# Exploring the interface between a minibinder and a phage tail assembly chaperone

The starting design is a helical minibinder of 82 residues that rests two helices against a phage tail assembly chaperone from Clostridioides mangenotii. All structures and binding effects described here are computed, not measured.

Target, possibly one domain of the protein: MAELIKESIEVVEEELKDEQKVTKDQCKNIVDFLLKFDAKQLKTPKGTHKMYCANLGAELELEIKGVDPEKLDNIKMNAMEMKKGDVKNIRMFDMKAETIIASCDVFTNATYQTNFEVYTPEDLLKKLLRPGEIDELYAAINKLMGFDTEDEEDKVKEVKN

Starting binder: SSKKFMAELSAELMLFVAEKFGAKDSRKVKRNLQNFFDFAKDNYGKKYAKRFLKELKKKAKKNPDKYKNLIEAIDEKEKELQ

A model of the two together, with the target as the first chain:
């Protein structure tokens, strides 16, 4: 009896894994969480991301954290060149780099910068990661912050059509 | 997958611009859509720019009353590309 109920709960949770499950479960969990959370211990989301770094020939395990929403907005605005509300140019690399630097303390570490003979977090990022690796890390940070990645949605659409 | 992610990011930035400068200003929306599309095409290619339009339209349709002018501009641009 208990094993069937547990298995049924696990199946339901897997079936509710689509985009709508997060809304229902998190609303319930958020209310209880906010009522129990000590405001003095408020922290940003944190995680780790494993990725192969070709320039080092090694797999790295990078600690990442959520970025403050106002800081993210400023990073987006700073990456866009605008004239009278018209976007003239988008510096996509700057936006990705600033987000990674804000999320991942590795690149702001002065000892690491000195060891790799660079002087800024951005230069360390460029030295350690290739463009595709920068994109992968940026995607992992967005996922940590709860932004959509839509690969599952595309597969579901094809099947149902 | 990297190309799909970049198209999604460009679409989120275009929505961000629409929010900041008013989704109801049809002329601004059309100019910025053209600028984002040209940026994507010139730097990453036409396939990327077309995917940008697809992702942008999907996001805009989540609030179609708010983004009516943007959706119309996207439909016009897609028609021009056929």
């Amino acid at each position: 009896m208990a094993e069937l109920i547990k298995e049924s709960i696990e199946v339901v949770e897997e079936e509710l894994k689509d985009e709508q499950k997060v809304t229902k479960d998190q609303c319930k969990n958020i209310v209880d969480f906010l009522l129990k959370f000590d405001a003095k211990q408020l922290k940003t989301p944190k995680g780790t991301h494993k990725m192969y770094c070709a320039n080092l020939g090694a797999e790295l395990e990078l600690e990442i954290k959520g970025v403050d929403p106002e800081k993210l907005d400023n990073i987006k605005m700073n990456a866009m060149e605008m004239k009278k509300g018209d976007v003239k140019n988008i510096r996509m690399f700057d936006m990705k780099a600033e987000t990674i630097i804000a999320s991942c303390d590795v690149f702001t570490n002065a000892t690491y910068q000195t060891n790799f003979e660079v002087y800024t977090p951005e230069d360390l990022l460029k030295k350690l990661l290739r463009p595709g690796e920068i994109d992968e890390l940026y995607a992992a940070i967005n996922k940590l912050m709860g932004f959509d990645t839509e690969d599952e949605e595309d597969k579901v659409k094809e099947v149902k059509n | 997958s990297s190309k799909k992610f970049m198209a999604e990011l460009s679409a989120e930035l275009m929505l961000f611009v629409a929010e900041k400068f008013g989704a109801k200003d049809s002329r601004k929306v059309k100019r910025n859509l053209q600028n984002f599309f040209d940026f994507a095409k010139d730097n990453y290619g036409k396939k990327y720019a077309k995917r940008f339009l697809k992702e942008l339209k999907k996001k805009a349709k989540k609030n179609p009353d708010k983004y009516k002018n943007l959706i119309e501009a996207i439909d016009e641009k897609e028609k021009e590309l056929q």

Helix 1 of the binder presents a hydrophobic stripe of F5, M6, L9, L13, F16, V17 and F21 to a target surface that includes M77, M80, M82, M92, M95 and Y138. On helix 2, binder N32 and N35 hydrogen-bond to the target backbone, while binder F36 and F39 meet target I90. Salt bridges join binder K4 to target D154 and binder R31 to target D86.

Each mutant is made from the best design so far and compared with it. Replacements are always in the binder.

## N35→L

What happens when leucine replaces an asparagine on helix 2?

Result: Predicted affinity decreases, and N35 stays. The asparagine hydrogen-bonds to the backbone of target V87, which a leucine side chain cannot do. Losing that bond is a plausible cause, although the mutant cannot be placed reliably on the target.

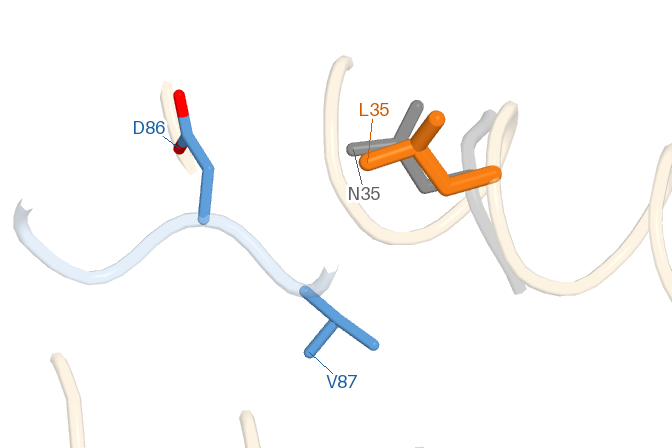
N35→L near target D86 and V87, with the old side chain in gray, the new one in orange and target residues in blue. In every panel, a dashed line is a polar contact in that particular model; the text follows the consensus of the predictions, so the two can differ.

## K4→H, R31→H and F39→V

How does the binder fare with two basic residues turned to histidine and a phenylalanine trimmed to valine?

Result: It is a poorer predicted binder and is set aside. Its binding geometry is uncertain, so only the old contacts offer clues. Mostly neutral histidines would probably weaken the salt bridges to target D154 and D86, and valine has less reach toward target I90 and M92. Any of these could matter.

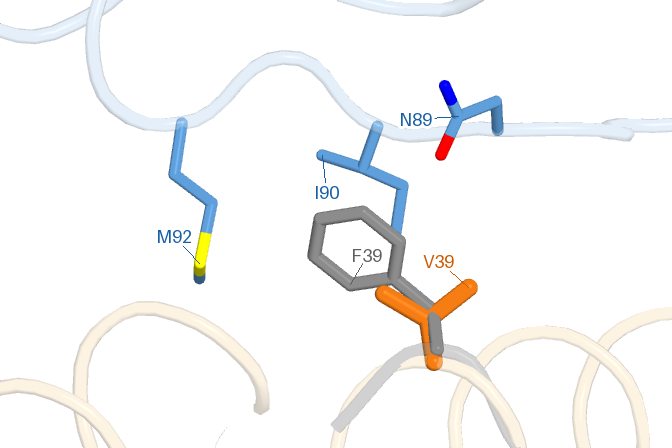
F39→V beside target N89, I90 and M92.

## K4→E, F5→R and S26→E

What follows from reversing one charge and adding two others?

Result: Predicted affinity is about the same, and the replacements are not kept. The binder shifts, and E4 lacks the salt bridge to target D154. Where F5 lay against target Y138 and A139, R5 only grazes the area around target D135. Binder position 26 makes no lasting contact in either form. The contacts do not explain why these losses are tolerated.

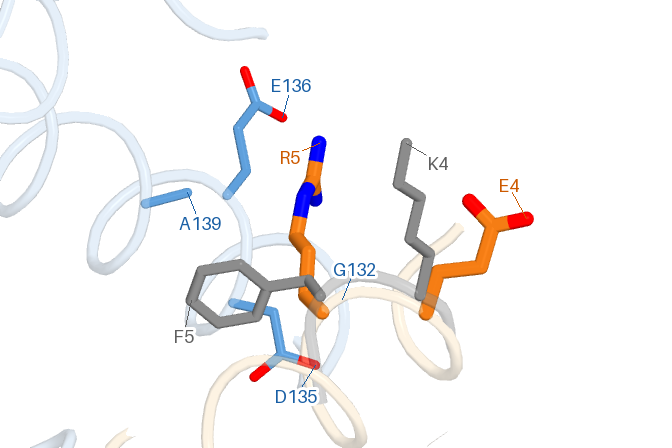
F5→R and K4→E with target G132, D135, E136 and A139, the old binder overlaid on the new pose.

## L9→I and F39→W

Does it matter if one hydrophobic side chain changes shape and another grows?

Result: Predicted affinity hardly moves, so the starting design stays. I9 keeps target M95 and Y138 but loses M92, while W39 meets target I90 and M92 as F39 did. Binder M6 also gains contact with target K96. Broadly preserved packing may explain the tie.

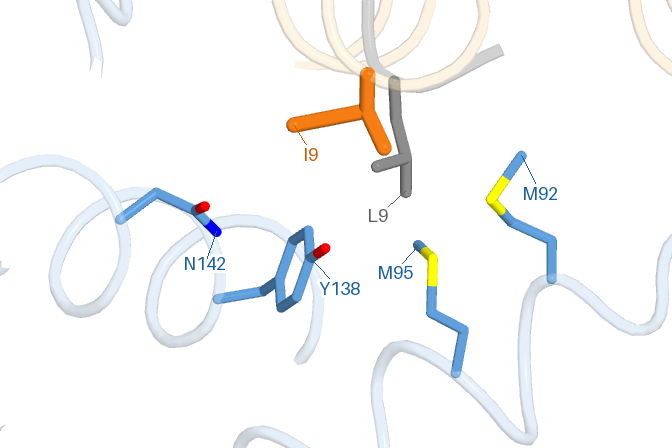
L9→I among target M92, M95, Y138 and N142.

## S2→I, F5→W and L9→F

What if three side chains early in helix 1 become bulkier?

Result: The mutant is a poorer predicted binder and is dropped. Originally, S2 brushes target D135, and F5 and L9 share target Y138. Larger groups may crowd this patch, but there is no dependable structure of the mutant complex to confirm it.

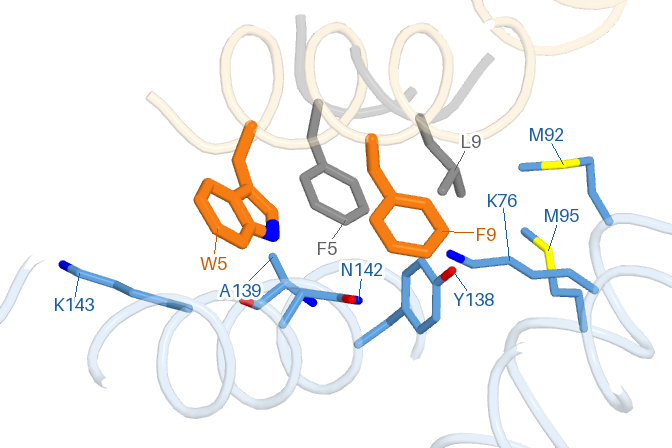
F5→W and L9→F with target residues including M92, M95, Y138 and A139.

## M6→R, L13→V and F16→R

How do two arginines and a valine on helix 1 affect the design?

Result: Predicted affinity decreases sharply, and the mutant is discarded. The original residues cover target M77, M80, M92 and M95, and no clear binding arrangement emerges without them. Burying charge among methionines is probably costly, as is placing R16 near target K76, and the shorter V13 may leave a gap.

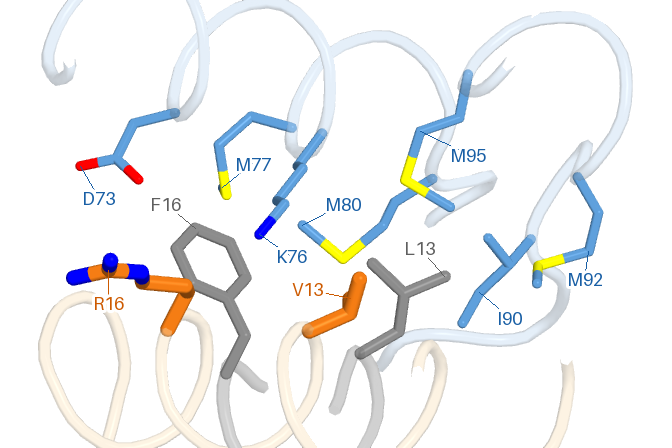
L13→V and F16→R with target residues including K76, M77, M80 and M95.

## V17→L and F21→Q

What comes of lengthening a valine and exchanging a nearby ring for an amide?

Result: Predicted affinity increases greatly, making this the best design so far. V17 touched target M80 and V87, whereas L17 touches target M80 and M82. F21 lay against target M82 and G85, whereas Q21 hydrogen-bonds to the G85 backbone. Leucine seems to take over the methionine contact while glutamine satisfies a polar group in the loop, but their contributions cannot be separated.

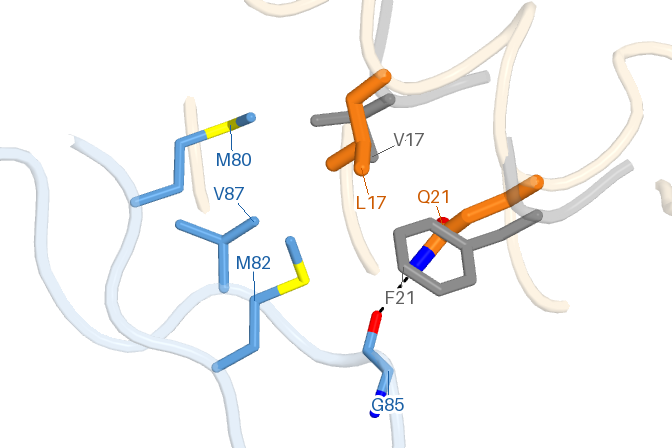
V17→L and F21→Q beside target M80, M82, G85 and V87.

## M6→D

What does an aspartate do in place of a methionine on helix 1?

Result: This is a better predicted binder, and D6 is carried forward. M6 rested against target M92, while D6 forms a salt bridge with target K96. That attraction presumably outweighs repulsion from nearby target D135. Elsewhere, binder L13 gains target I90, and binder N32 loses its bond to target G85.

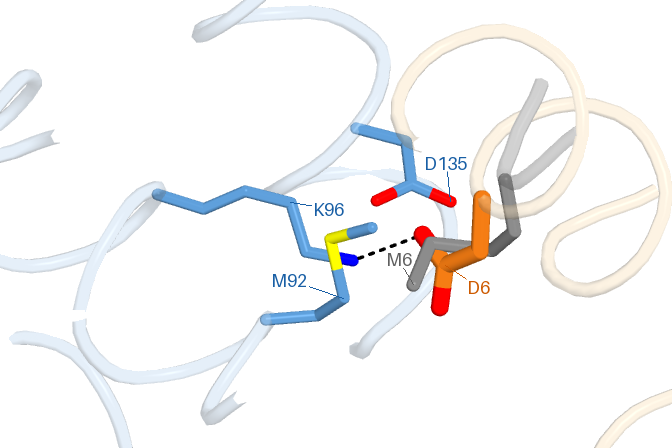
M6→D with target M92, K96 and D135.

## F16→L

How does leucine compare with phenylalanine at this position on helix 1?

Result: Predicted affinity is essentially unchanged, and F16 stays. The ring spans target D73, K76, M77 and M80, while leucine reaches only K76 and M77. Other adjustments may compensate: binder K20 meets target M77, binder N32 regains target G85, and binder L13 trades target M80 and I90 for M92.

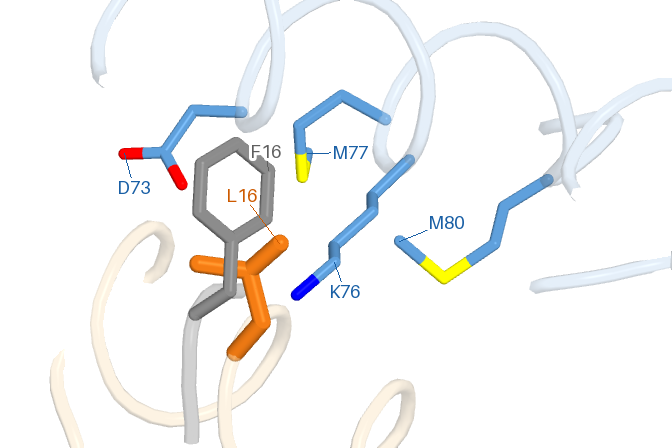
F16→L against target D73, K76, M77 and M80.

## N35→E, Y44→K and R51→L

What is the effect of redistributing charge across helices 2 and 3?

Result: The mutant is a far poorer predicted binder and is not kept. E35 gains a salt bridge to target K88 and still touches target V87, but loses the backbone hydrogen bond. K44 gives up tyrosine's faint contact with target M92, and binder position 51 remains off the interface. The lost bond may matter, as suspected for N35→L, though the other replacements could also contribute.

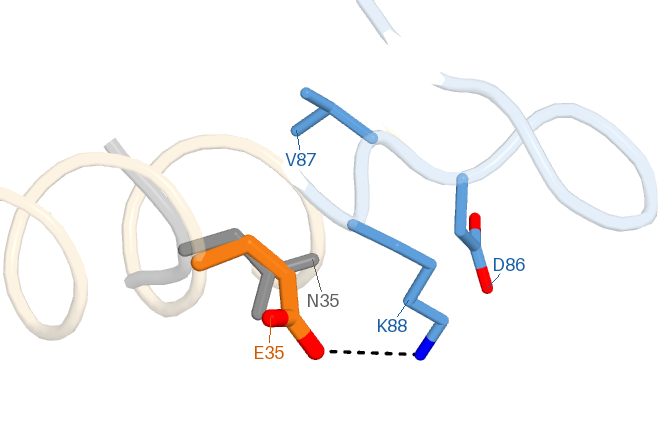
N35→E near target D86, V87 and K88.

## L13→I, K20→H and Q21→T

What happens when helix 1 takes on isoleucine, histidine and threonine?

Result: There is a large decrease in predicted affinity, so none is retained. In the best design so far, L13 nestles among target K76, M80, I90 and M95, K20 pairs with target D73, and Q21 bonds to target G85. The mutant's placement is unresolved, but all three interactions could suffer. Isoleucine and threonine also branch close to the backbone, which tends to suit helices less well.

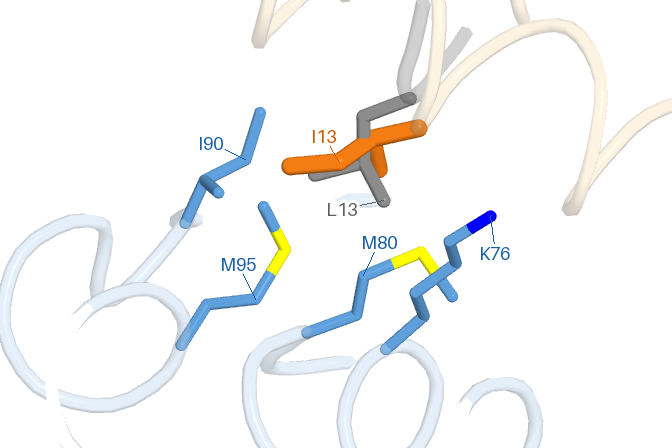
L13→I among target K76, M80, I90 and M95.

## Y48→H and K59→R

Do two replacements on helix 3 make a difference?

Result: Predicted affinity decreases steeply, and both are dropped. Neither position holds a lasting target contact before or after. Yet the binder shifts, separating its F5, L13 and L17 from target Y138, I90 and M80, respectively, while new contacts include a hydrogen bond from binder E12 to target Y138. An indirect effect through the binder's fold is possible, but local contacts give no explanation.

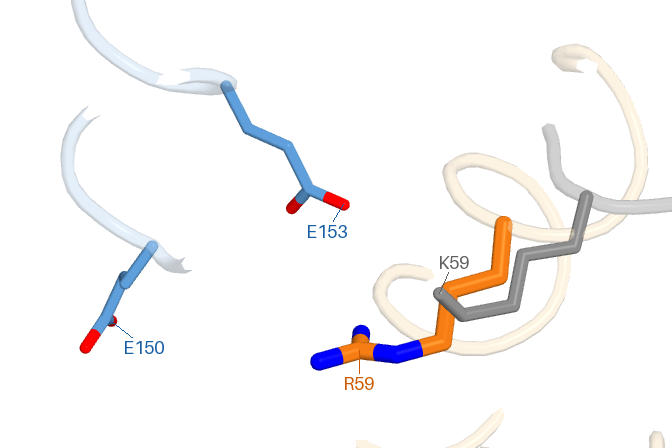
K59→R with target E150 and E153.

## F16→V

What if position 16 carries valine?

Result: Valine makes a poorer predicted binder, so F16 remains. Like leucine, it touches only target K76 and M77, but this time binder K20 also loses its salt bridge to target D73. That loss, or valine's smaller size and lower helix preference, may outweigh gains such as a bridge from binder K62 to target D148.

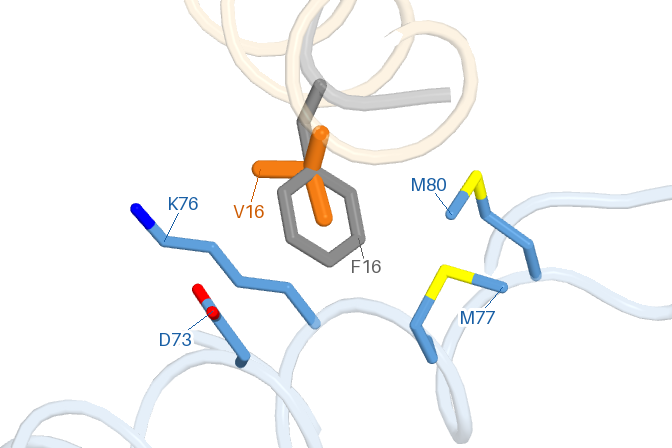
F16→V against target D73, K76, M77 and M80.

## E12→D, K28→R and L81→V

How do three conservative replacements on helices 1, 2 and 4 play out?

Result: Predicted affinity increases, and this mutant becomes the best design so far. D12 loses glutamate's light touch on target K76 and N142. K28 formed a salt bridge with target D86, whereas R28 merely skims target K84, G85 and D86. Binder position 81 stays off the interface. Binder N32 recovers its bond to target G85, which may help, while binder L13 loses target I90. These contacts do not clearly account for the gain.

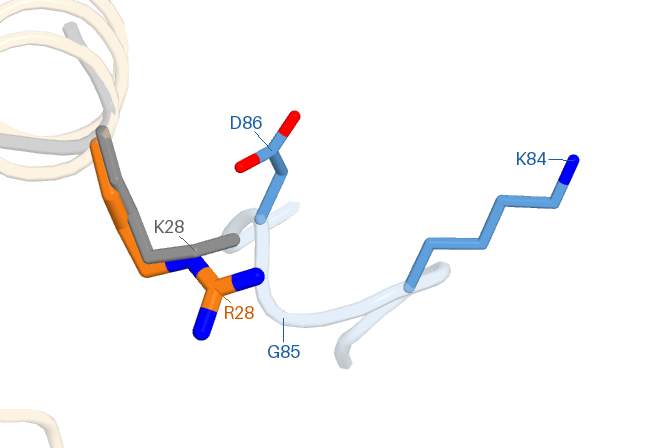
K28→R near target K84, G85 and D86.

## F39→W

What does tryptophan at position 39 do on its own?

Result: Predicted affinity stays level, and F39 is retained. W39 keeps the contact with target I90, reaches target M92, and hydrogen-bonds to target N89 and the I90 backbone. The new bonds may only repay the cost of removing water from those polar groups.

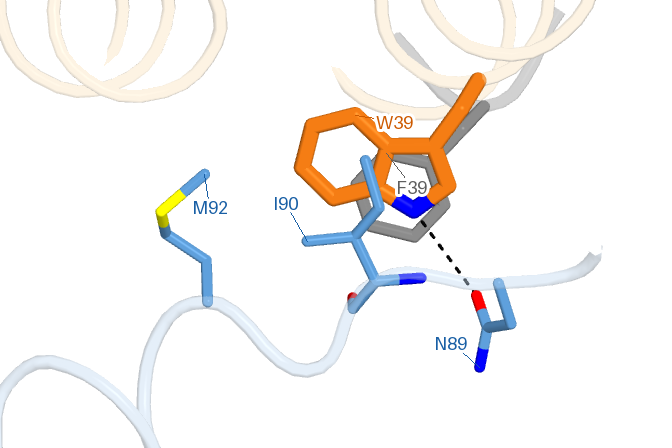
F39→W beside target N89, I90 and M92.

## N32→G and K62→I

What follows when glycine enters helix 2 and isoleucine enters helix 3?

Result: The pair gives a much poorer predicted binder and is discarded. G32 has no side chain to bond with the backbone of target G85 and V87, and it may loosen the helix. The binder shifts, and its Q21 loses target G85 too. Binder position 62 has no persistent contact either way, so N32→G is the likelier cause, though it is not tested alone.

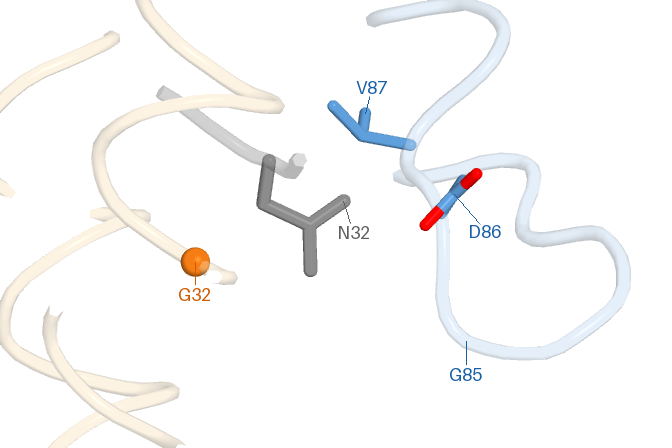
N32→G with target G85, D86 and V87.

## F16→M, L17→V and Q21→A

How does the design respond to three smaller side chains late in helix 1?

Result: Predicted affinity decreases greatly, and the mutant is set aside. M16 loses target M80, V17 trades target M82 for V87, and A21 touches target G85 without the hydrogen bond. Binder K20 also loses its bridge to target D73. The decline fits an important role for the L17 and Q21 pair, although M16 may share the blame.

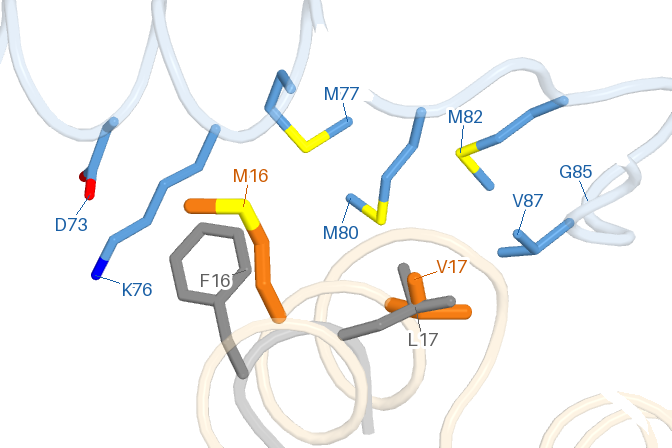
F16→M and L17→V with target residues including M77, M80, M82 and V87.

## L9→I, F39→W and K59→M

What happens when an earlier pair returns, joined by methionine on helix 3?

Result: This mutant is a poorer predicted binder and is not adopted. I9 keeps target M92 and Y138 but loses M95 and K96. W39 adds target M92 and a bond to target N89, while binder position 59 stays out of contact. Since F39→W alone is neutral, thinner packing at I9 or an indirect effect of M59 may be responsible. The pair was tolerated in the starting design, so context may matter too.

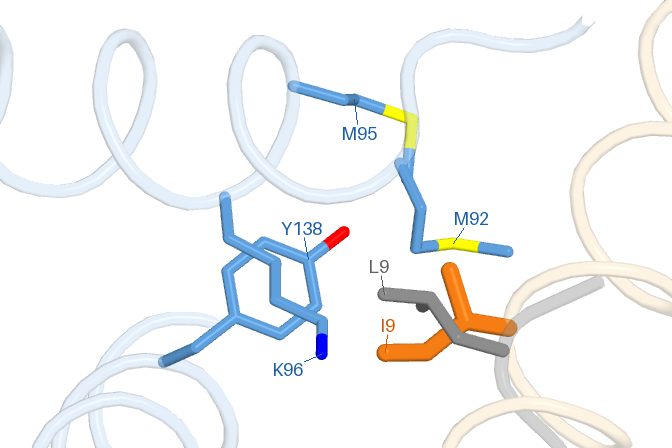
L9→I among target M92, M95, K96 and Y138.

## The final design: M6→D, E12→D, V17→L, F21→Q, K28→R and L81→V

The best design overall is a far better predicted binder than the start, and its interface is modelled with confidence.

Final binder: SSKKFDAELSADLMLFLAEKQGAKDSRRVKRNLQNFFDFAKDNYGKKYAKRFLKELKKKAKKNPDKYKNLIEAIDEKEKEVQ

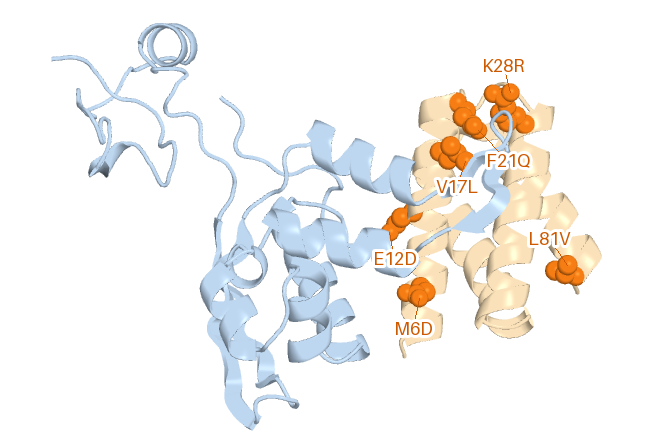
The whole final complex, with the target in pale blue, the binder in pale orange and side chains that differ from the start as orange spheres.

## What this target wants from a binder

The predictions favor a hydrophobic stripe on helix 1, with binder L9, L13, F16 and L17 covering the target's methionines. Position 16 accepts leucine but fares worse with valine. On helix 2, binder F36 and F39 cover target I90, and tryptophan at 39 offers no clear advantage. Binder F5 meets target Y138, though one mutant does about as well without it.

Around this core, the predictions favor well-placed polar groups. The amides of binder Q21, N32 and N35 bond to the target backbone at G85 and V87, and the large gain comes when L17 and Q21 arrive together. Binder D6, beneficial on its own, pairs with target K96, while binder K20 and R31 pair with target D73 and D86.

The predictions disfavor mutants that remove those amides, put arginines in the middle of the stripe or enlarge several residues at its start, although most of this evidence comes from combined replacements. Extra contacts do not guarantee higher predicted affinity, and positions off the interface cannot be assumed safe to change.